# Point mutations in a minibinder against an Rrf2 family regulator

A loop phenylalanine, with a histidine and an isoleucine close by, marks the binding site on this Rrf2 family transcriptional regulator from Ignavibacteriota. The site continues across helices bearing both hydrophobic and charged side chains, and the binder is a three-helix protein of 65 residues.

Target sequence: MRVLSNACEYAIRALVYIVASKGDRDYLPVRHIADQLDISSHFLAKIVQLLAAEGILNSYRGPNGGVNLARSPENITLMEVVSAVDGEGLFHDCFIGLPECGEQNPCPLHKWWKQVRKEISGTLSKATLADLNSGAIDRFNLLNH

Starting binder sequence: QSADEIVERMLRILRRALAKADGEFRGLLEQLIELIYIVFAANGGDERLAERFARAAEEIARFFQ

Structure prediction before any mutation:
């Protein structure tokens, strides 16, 4: 069990970079984005496939290809991004991964995690890529990890 | 207190808990911290949200006393 995978973290960072780069080019090469994030192009390409499958990115093949947003940033929620990459586990799974954990057999962290993930889920469902502003991006190091 | 100050207090609490954690649980706390960065990057200035997360951070920190 996990809270937020590395793939999901880099998916959000890639999308933030793409939004910040809007207007520079019709498409951004995957290699260019991967270089900016200091990750392999192969790893990022897998993330791109997941995001494209959910209608978040367009992906274009060829030497002049790359990615762009399939929808306006204000129409892409952070919840959509998390679900596309990590699935629904964040919203249902025990924090420490105990298979029997739940309302009937709670681990010591069950009540705490139930409340915390509800707050996270509610926030991510309302927040969009457009809500991530340059000051917050810099303060939380979202682009320069 | 401003939202930024509450978030910094929360992060100090979580980092102290992280220093005491090991194995898989340390990894889970690191992922939670990254998720909190993303949440507050999208919701900067929300003092009520920051205070709720700070209280949750205090609860998890007590677990590791």
């Amino acid at each position: 069990m996990r809270v937020l995978s590395n793939a999901c973290e880099y998916a959000i960072r890639a999308l933030v970079y793409i939004v910040a780069s809007k207007g520079d080019r019709d498409y951004l090469p995957v290699r260019h984005i991967a270089d900016q994030l200091d990750i392999s192009s192969h790893f990022l390409a897998k993330i791109v496939q997941l995001l494209a499958a959910e209608g978040i990115l367009n992906s274009y093949r060829g030497p002049n290809g790359g990615v762009n947003l399939a929808r306006s940033p204000e129409n892409i929620t952070l919840m959509e991004v998390v679900s596309a990459v990590d699935g629904e586990g964040l919203f249902h799974d025990c924090f420490i991964g105990l298979p029997e954990c739940g309302e009937q057999n709670p681990c010591p962290l069950h009540k705490w995690w139930k409340q915390v993930r509800k707050e996270i889920s509610g926030t991510l469902s309302k927040a969009t890529l457009a809500d991530l502003n340059s000051g917050a991006i810099d303060r939380f190091n979202l682009l320069n990890h | 207190q401003s939202a930024d100050e509450i978030v910094e207090r929360m992060l100090r609490i979580l980092r102290r808990a992280l220093a005491k954690a090991d194995g898989e649980f340390r990894g889970l706390l690191e992922q939670l911290i990254e998720l909190i960065y993303i949440v507050f990057a999208a919701n900067g200035g929300d003092e009520r949200l920051a205070e709720r997360f700070a209280r949750a951070a205090e609860e998890i920190a007590r677990f590791f006393q």

All structures and binding outcomes here are computed rather than measured. Each variant adds one binder mutation to the parent, the best design up to that point, and is compared with it.

## L35F

Introducing L35F brings a decline in predicted binding, and the starting design remains the parent. L35, in the binder's second helix, rests against target V3, L4, L90 and I120, whereas the variant cannot be placed reliably. Both side chains are hydrophobic, so the likely difficulty is the size and rigidity of the ring.

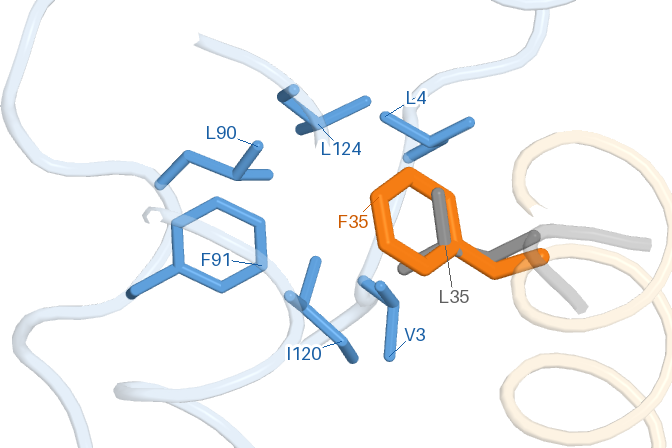
L35F near target V3, L4, L90 and I120, with the old side chain gray, the new one orange and target residues blue. In every panel, a dashed line is a polar contact in that particular model; the text counts only contacts that most of the models share.

## F63I

Where F63I is made, modelled affinity is preserved, and the parent is kept. In the third helix, F63 touches target P108 and L109. Isoleucine retains only L109, and binder E34 loses its packing against target E9, apparently at little cost.

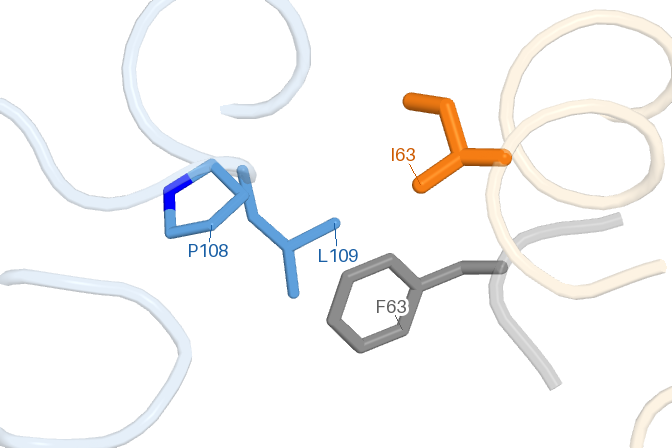
F63I beside target P108 and L109.

## L28N

With L28N, predicted binding goes up, and this variant becomes the parent. L28, in the second helix, lies against target R2, F95 and I96. Asparagine instead contacts H92 and F95, and hydrogen bonds to H92 and the backbone of C94 and F95. Loops often leave backbone groups unpaired, which may explain why a small amide suits this spot.

The binder also shifts. Its E24 now meets target G97, L29 meets F95, and Q31 bonds to the backbone of L90. Binder F25 leaves target L109, and binder A56 loses a backbone hydrogen bond with W112.

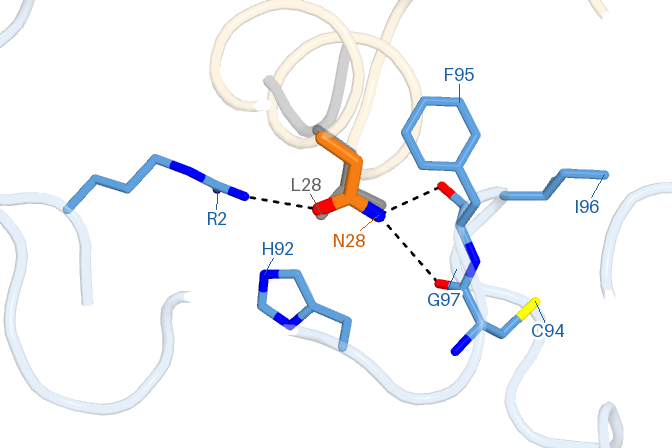
L28N with target H92, C94, F95 and I96, the old binder laid onto the new pose.

## L29D

The modelled interface after L29D is plausibly far less stable, so leucine stays. Second-helix L29 lies against target F95, and with aspartate no dependable binding pose emerges. A carboxylate probably pays to shed water beside the aromatic ring and gains little in return.

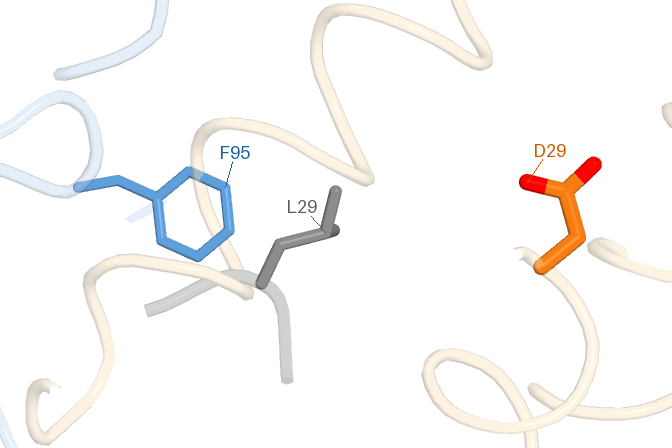
L29D beside target F95, the variant laid onto the parent's pose.

## N28D

Introducing N28D gives weaker predicted binding, and asparagine is retained. The parent's hydrogen bonds to target H92, C94 and F95 give way to an uncertain pose. Aspartate has nearly the same shape, but its side chain is charged and cannot donate a hydrogen bond, suggesting that the loop prefers a neutral donor.

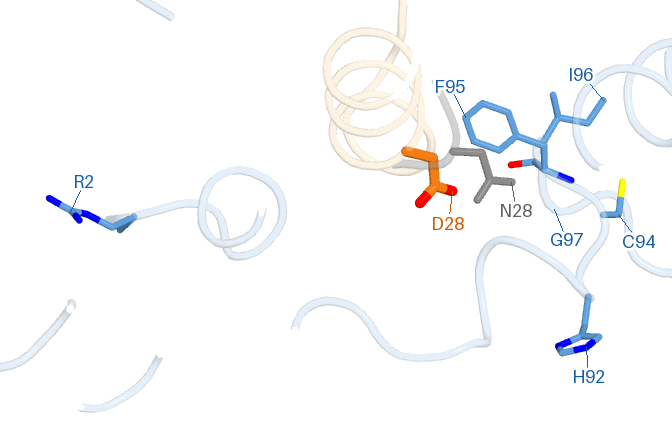
N28D among target H92, C94, F95 and I96.

## N28T

Where N28T is made, expected affinity falls sharply, and the parent stands. The variant has no convincing placement on the target. Threonine is neutral and polar, but its shorter, branched side chain probably cannot reach the loop groups that asparagine engages, nor pack as the original leucine does.

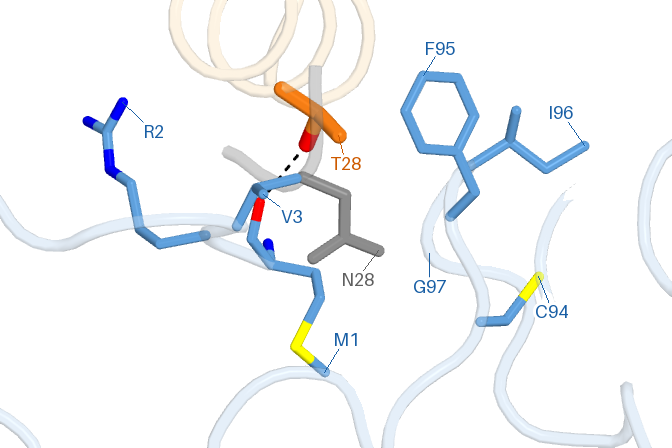
N28T near target R2, C94, F95 and I96.

## E34Y

Predicted binding stays put with E34Y, which is not carried forward. In the parent, second-helix E34 touches target C8 and bonds to its backbone, but lies near the similarly charged D86. Tyrosine instead contacts target E9, R13, L142 and H145.

The pose moves, bringing binder N28 to target M1 and V3. Binder F25, N28 and Q31 lose contacts with target I96, C94 and L90, respectively. These gains and losses may roughly cancel.

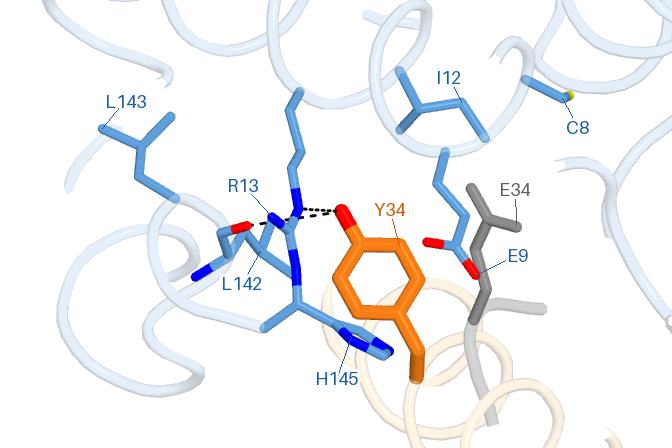
E34Y with target C8, E9, R13, L142 and H145.

## N28F

After N28F, the computed interface is plausibly much less stable, and the mutation is discarded. No trustworthy pose replaces the one in which asparagine bonds to the target loop. The ring cannot supply those hydrogen bonds, and since the nonpolar leucine is accommodated in the starting design, bulk probably adds to the penalty.

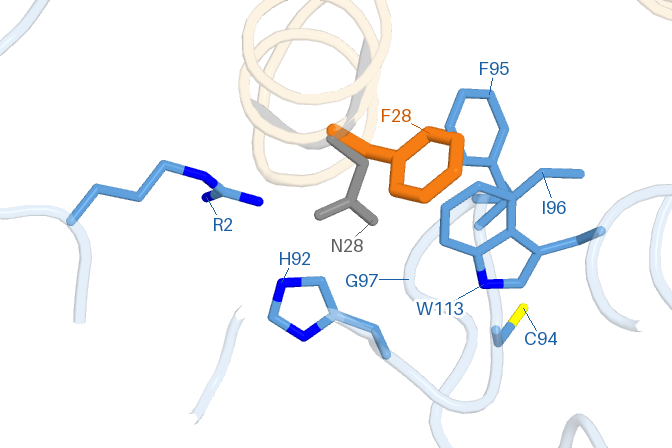
N28F near target H92, C94, F95 and W113, the variant laid onto the parent's pose.

## A42E

Introducing A42E produces a large decline in predicted binding, so alanine remains. A42, in the second helix, only grazes target L78, A127 and L132, and the glutamate variant's position is unresolved. Light contact need not mean spare room: a long, charged side chain probably fits poorly among these nonpolar neighbours.

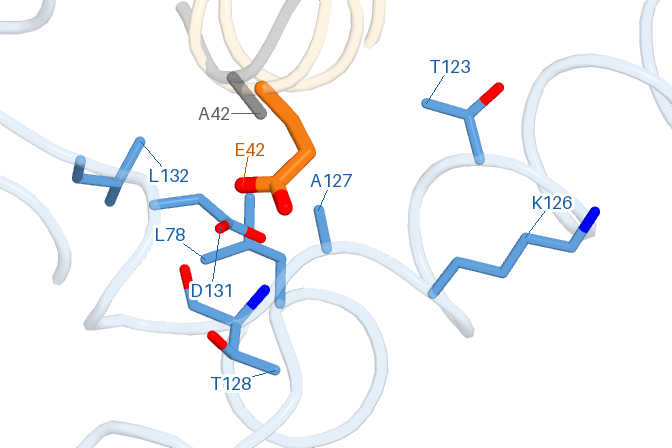
A42E near target L78, A127 and L132, the variant laid onto the parent's pose.

## A41Y

Where A41Y is made, modelled affinity drops steeply, leaving the parent unchanged. Second-helix A41 sits against target F140, while the tyrosine variant finds no reliable arrangement. The methyl group may permit a close approach that a large ring obstructs.

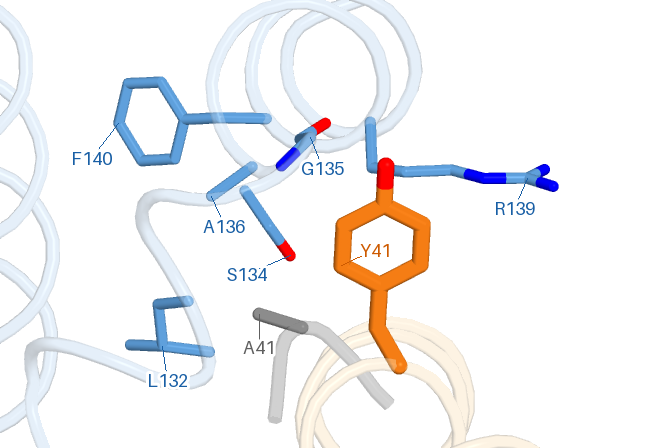
A41Y beside target A136, R139 and F140.

## F25L

With F25L, predicted binding goes up markedly, and the new parent is F25L/L28N. F25, in the second helix, contacts target F95 and I96, while leucine here keeps only F95. Elsewhere, binder L35 gains target L90, and A56 recovers its backbone hydrogen bond with W112. Binder N28, Q31 and Y37 lose bonds to the backbone of target C94, L90 and F140, respectively.

The contacts do not readily explain so large a gain. Possibly the smaller side chain lets the helix settle more comfortably against the loop.

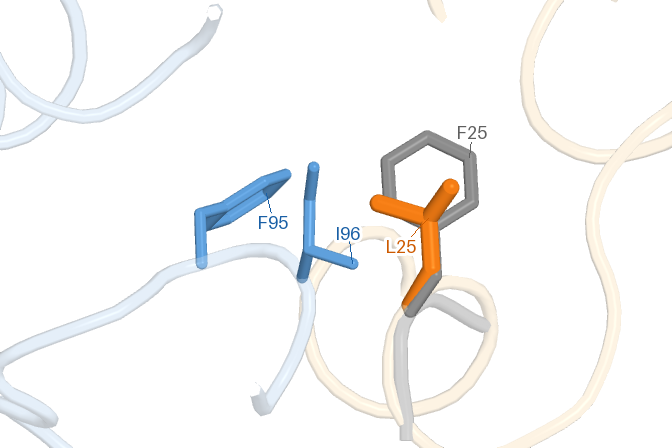
F25L beside target F95 and I96.

## L32K

The predicted interface after L32K is plausibly far less stable, and leucine is kept. Second-helix L32 lies against target F95 and W112, but with lysine the binder has no well-defined position. Although lysine can interact favourably with aromatic rings, the cost of burying its charge probably dominates here.

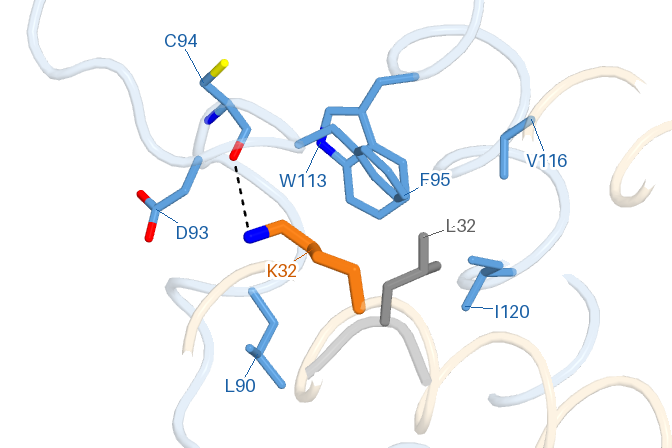
L32K among target L90, F95, W113 and V116.

## E8R

Introducing E8R yields no real shift in predicted binding, and the parent is retained. E8, in the first helix, scarcely reaches target L143, whereas arginine rests against L142. Tolerance of a charge reversal suggests a peripheral, solvent-exposed position.

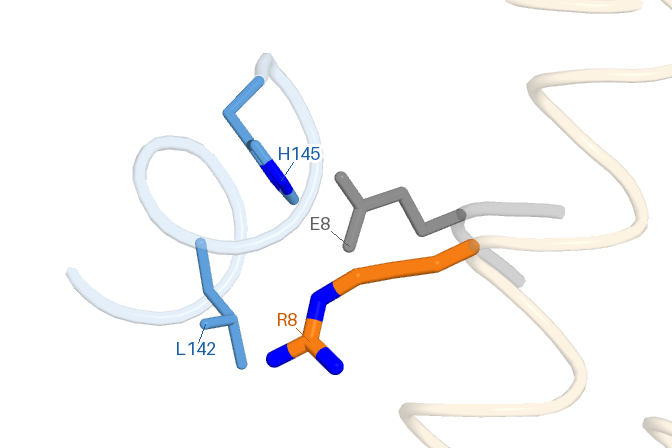
E8R near target L142 and H145.

## A56Y

Where A56Y is made, computed affinity climbs, and the parent becomes F25L/L28N/A56Y. In the third helix, A56 offers only a backbone hydrogen bond with target W112. Tyrosine keeps this, lies along Q115, V116 and E119, and hydrogen bonds to E119. Binder L35 meanwhile trades target L90 for F91. The gain probably comes from covering a stretch of target helix that alanine cannot reach.

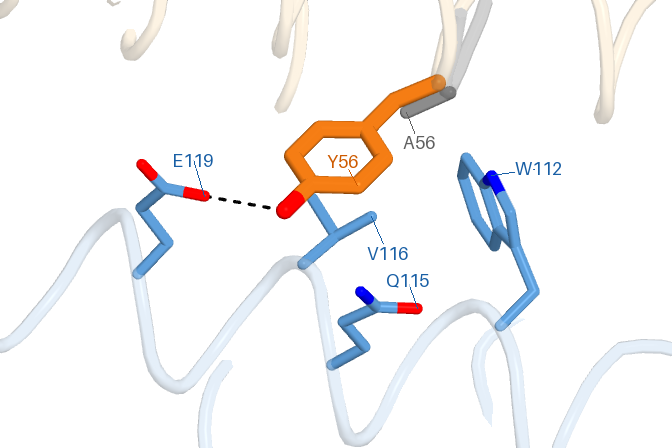
A56Y with target W112, Q115, V116 and E119.

## Y37K

Predicted binding goes up with Y37K, which joins the parent's mutations. Second-helix Y37 contacts target F140. Lysine preserves that contact, adds L143, forms a salt bridge with E9 and hydrogen bonds to N144. Its hydrocarbon stem and charged tip seem well matched to this mixed surface.

Binder L11 also gains target L143. Target R139 exchanges its salt bridge with binder D4 for backbone hydrogen bonds with F40 and A41.

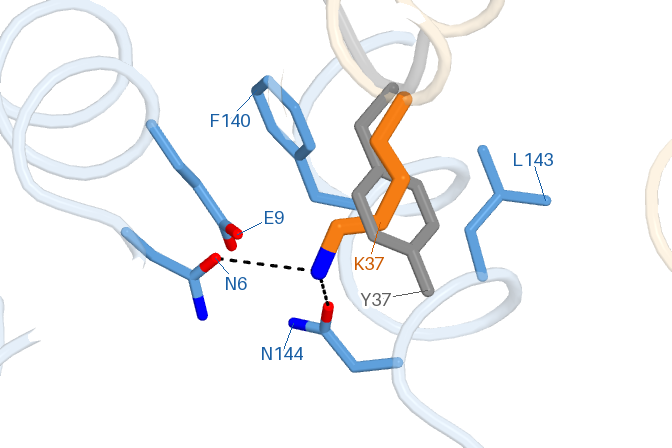
Y37K with target E9, F140, L143 and N144.

## R52K

After R52K, the modelled interface is plausibly as stable as before, and arginine stays. At this third-helix position, either residue lies against target E119 and forms a salt bridge with it. Binder Q31 loses its hydrogen bond to target D86, and Y56 loses its Q115 contact and E119 hydrogen bond, suggesting that these interactions are not essential.

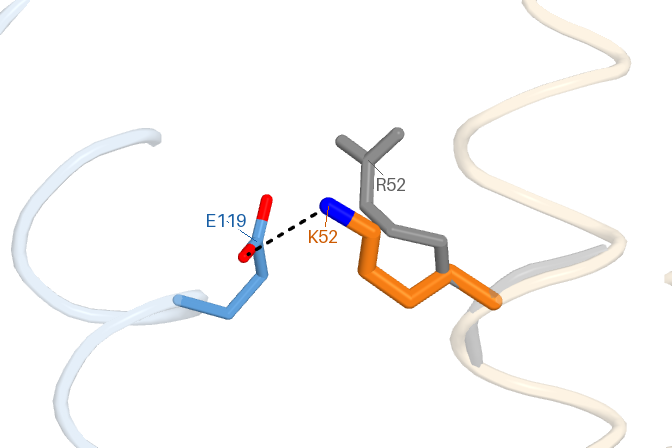
R52K beside target E119.

## F63I in the F25L/L28N/Y37K/A56Y parent

Introducing F63I again leaves predicted binding about the same, and it is not adopted. F63 now reaches target I96 as well as P108 and L109, while isoleucine touches only L109. In both backgrounds, a smaller hydrophobic residue seems sufficient.

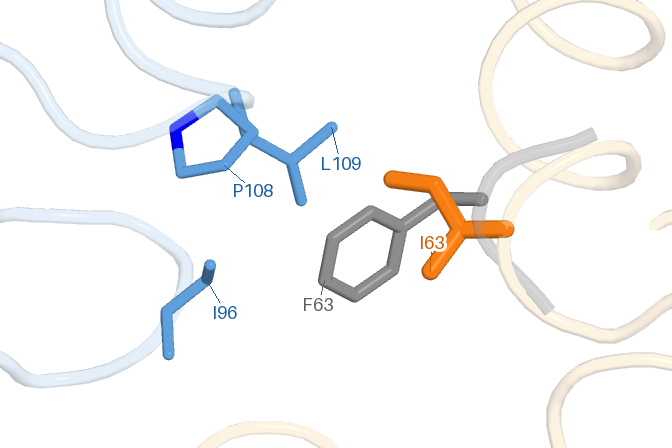
F63I with target I96, P108 and L109.

## F25L/L28N/Y37K/A56Y and the target's preferences

The best design is F25L/L28N/Y37K/A56Y. Its interface is modelled with confidence, and it is predicted to bind far better than the starting design.

Final binder sequence: QSADEIVERMLRILRRALAKADGELRGNLEQLIELIKIVFAANGGDERLAERFARYAEEIARFFQ

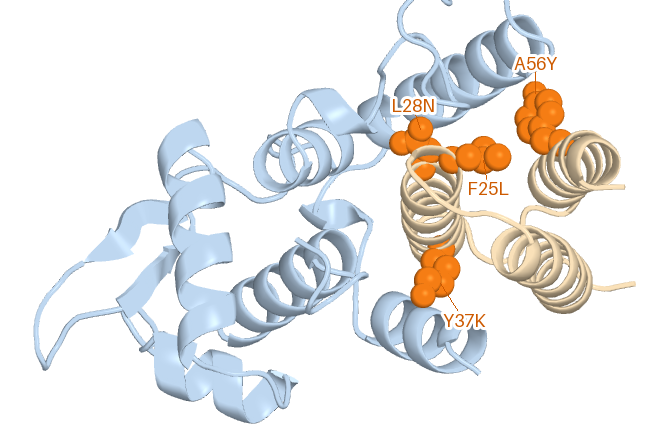
The final complex, with the target pale blue, the binder pale orange and side chains that differ from the start as orange spheres.

The predictions favor a binder whose second helix carries most of the interface. Around target F95, they favor leucines at binder positions 25, 29 and 32, with asparagine at 28 to hydrogen bond to H92 and the loop backbone. Further along, leucine at 35 suits the hydrophobic surface around target I120, lysine at 37 links F140 with E9, and alanine is preferred at 41 and 42 over the larger residues tried.

On the third helix, the models favor tyrosine at 56, and accept either arginine or lysine at 52 and either phenylalanine or isoleucine at 63. Binder positions 8 and 34 also tolerate the replacements tried. The changes predicted to be worth avoiding are charged residues at 28, 29, 32 and 42, threonine at 28, and aromatic rings at 25, 28, 35 and 41.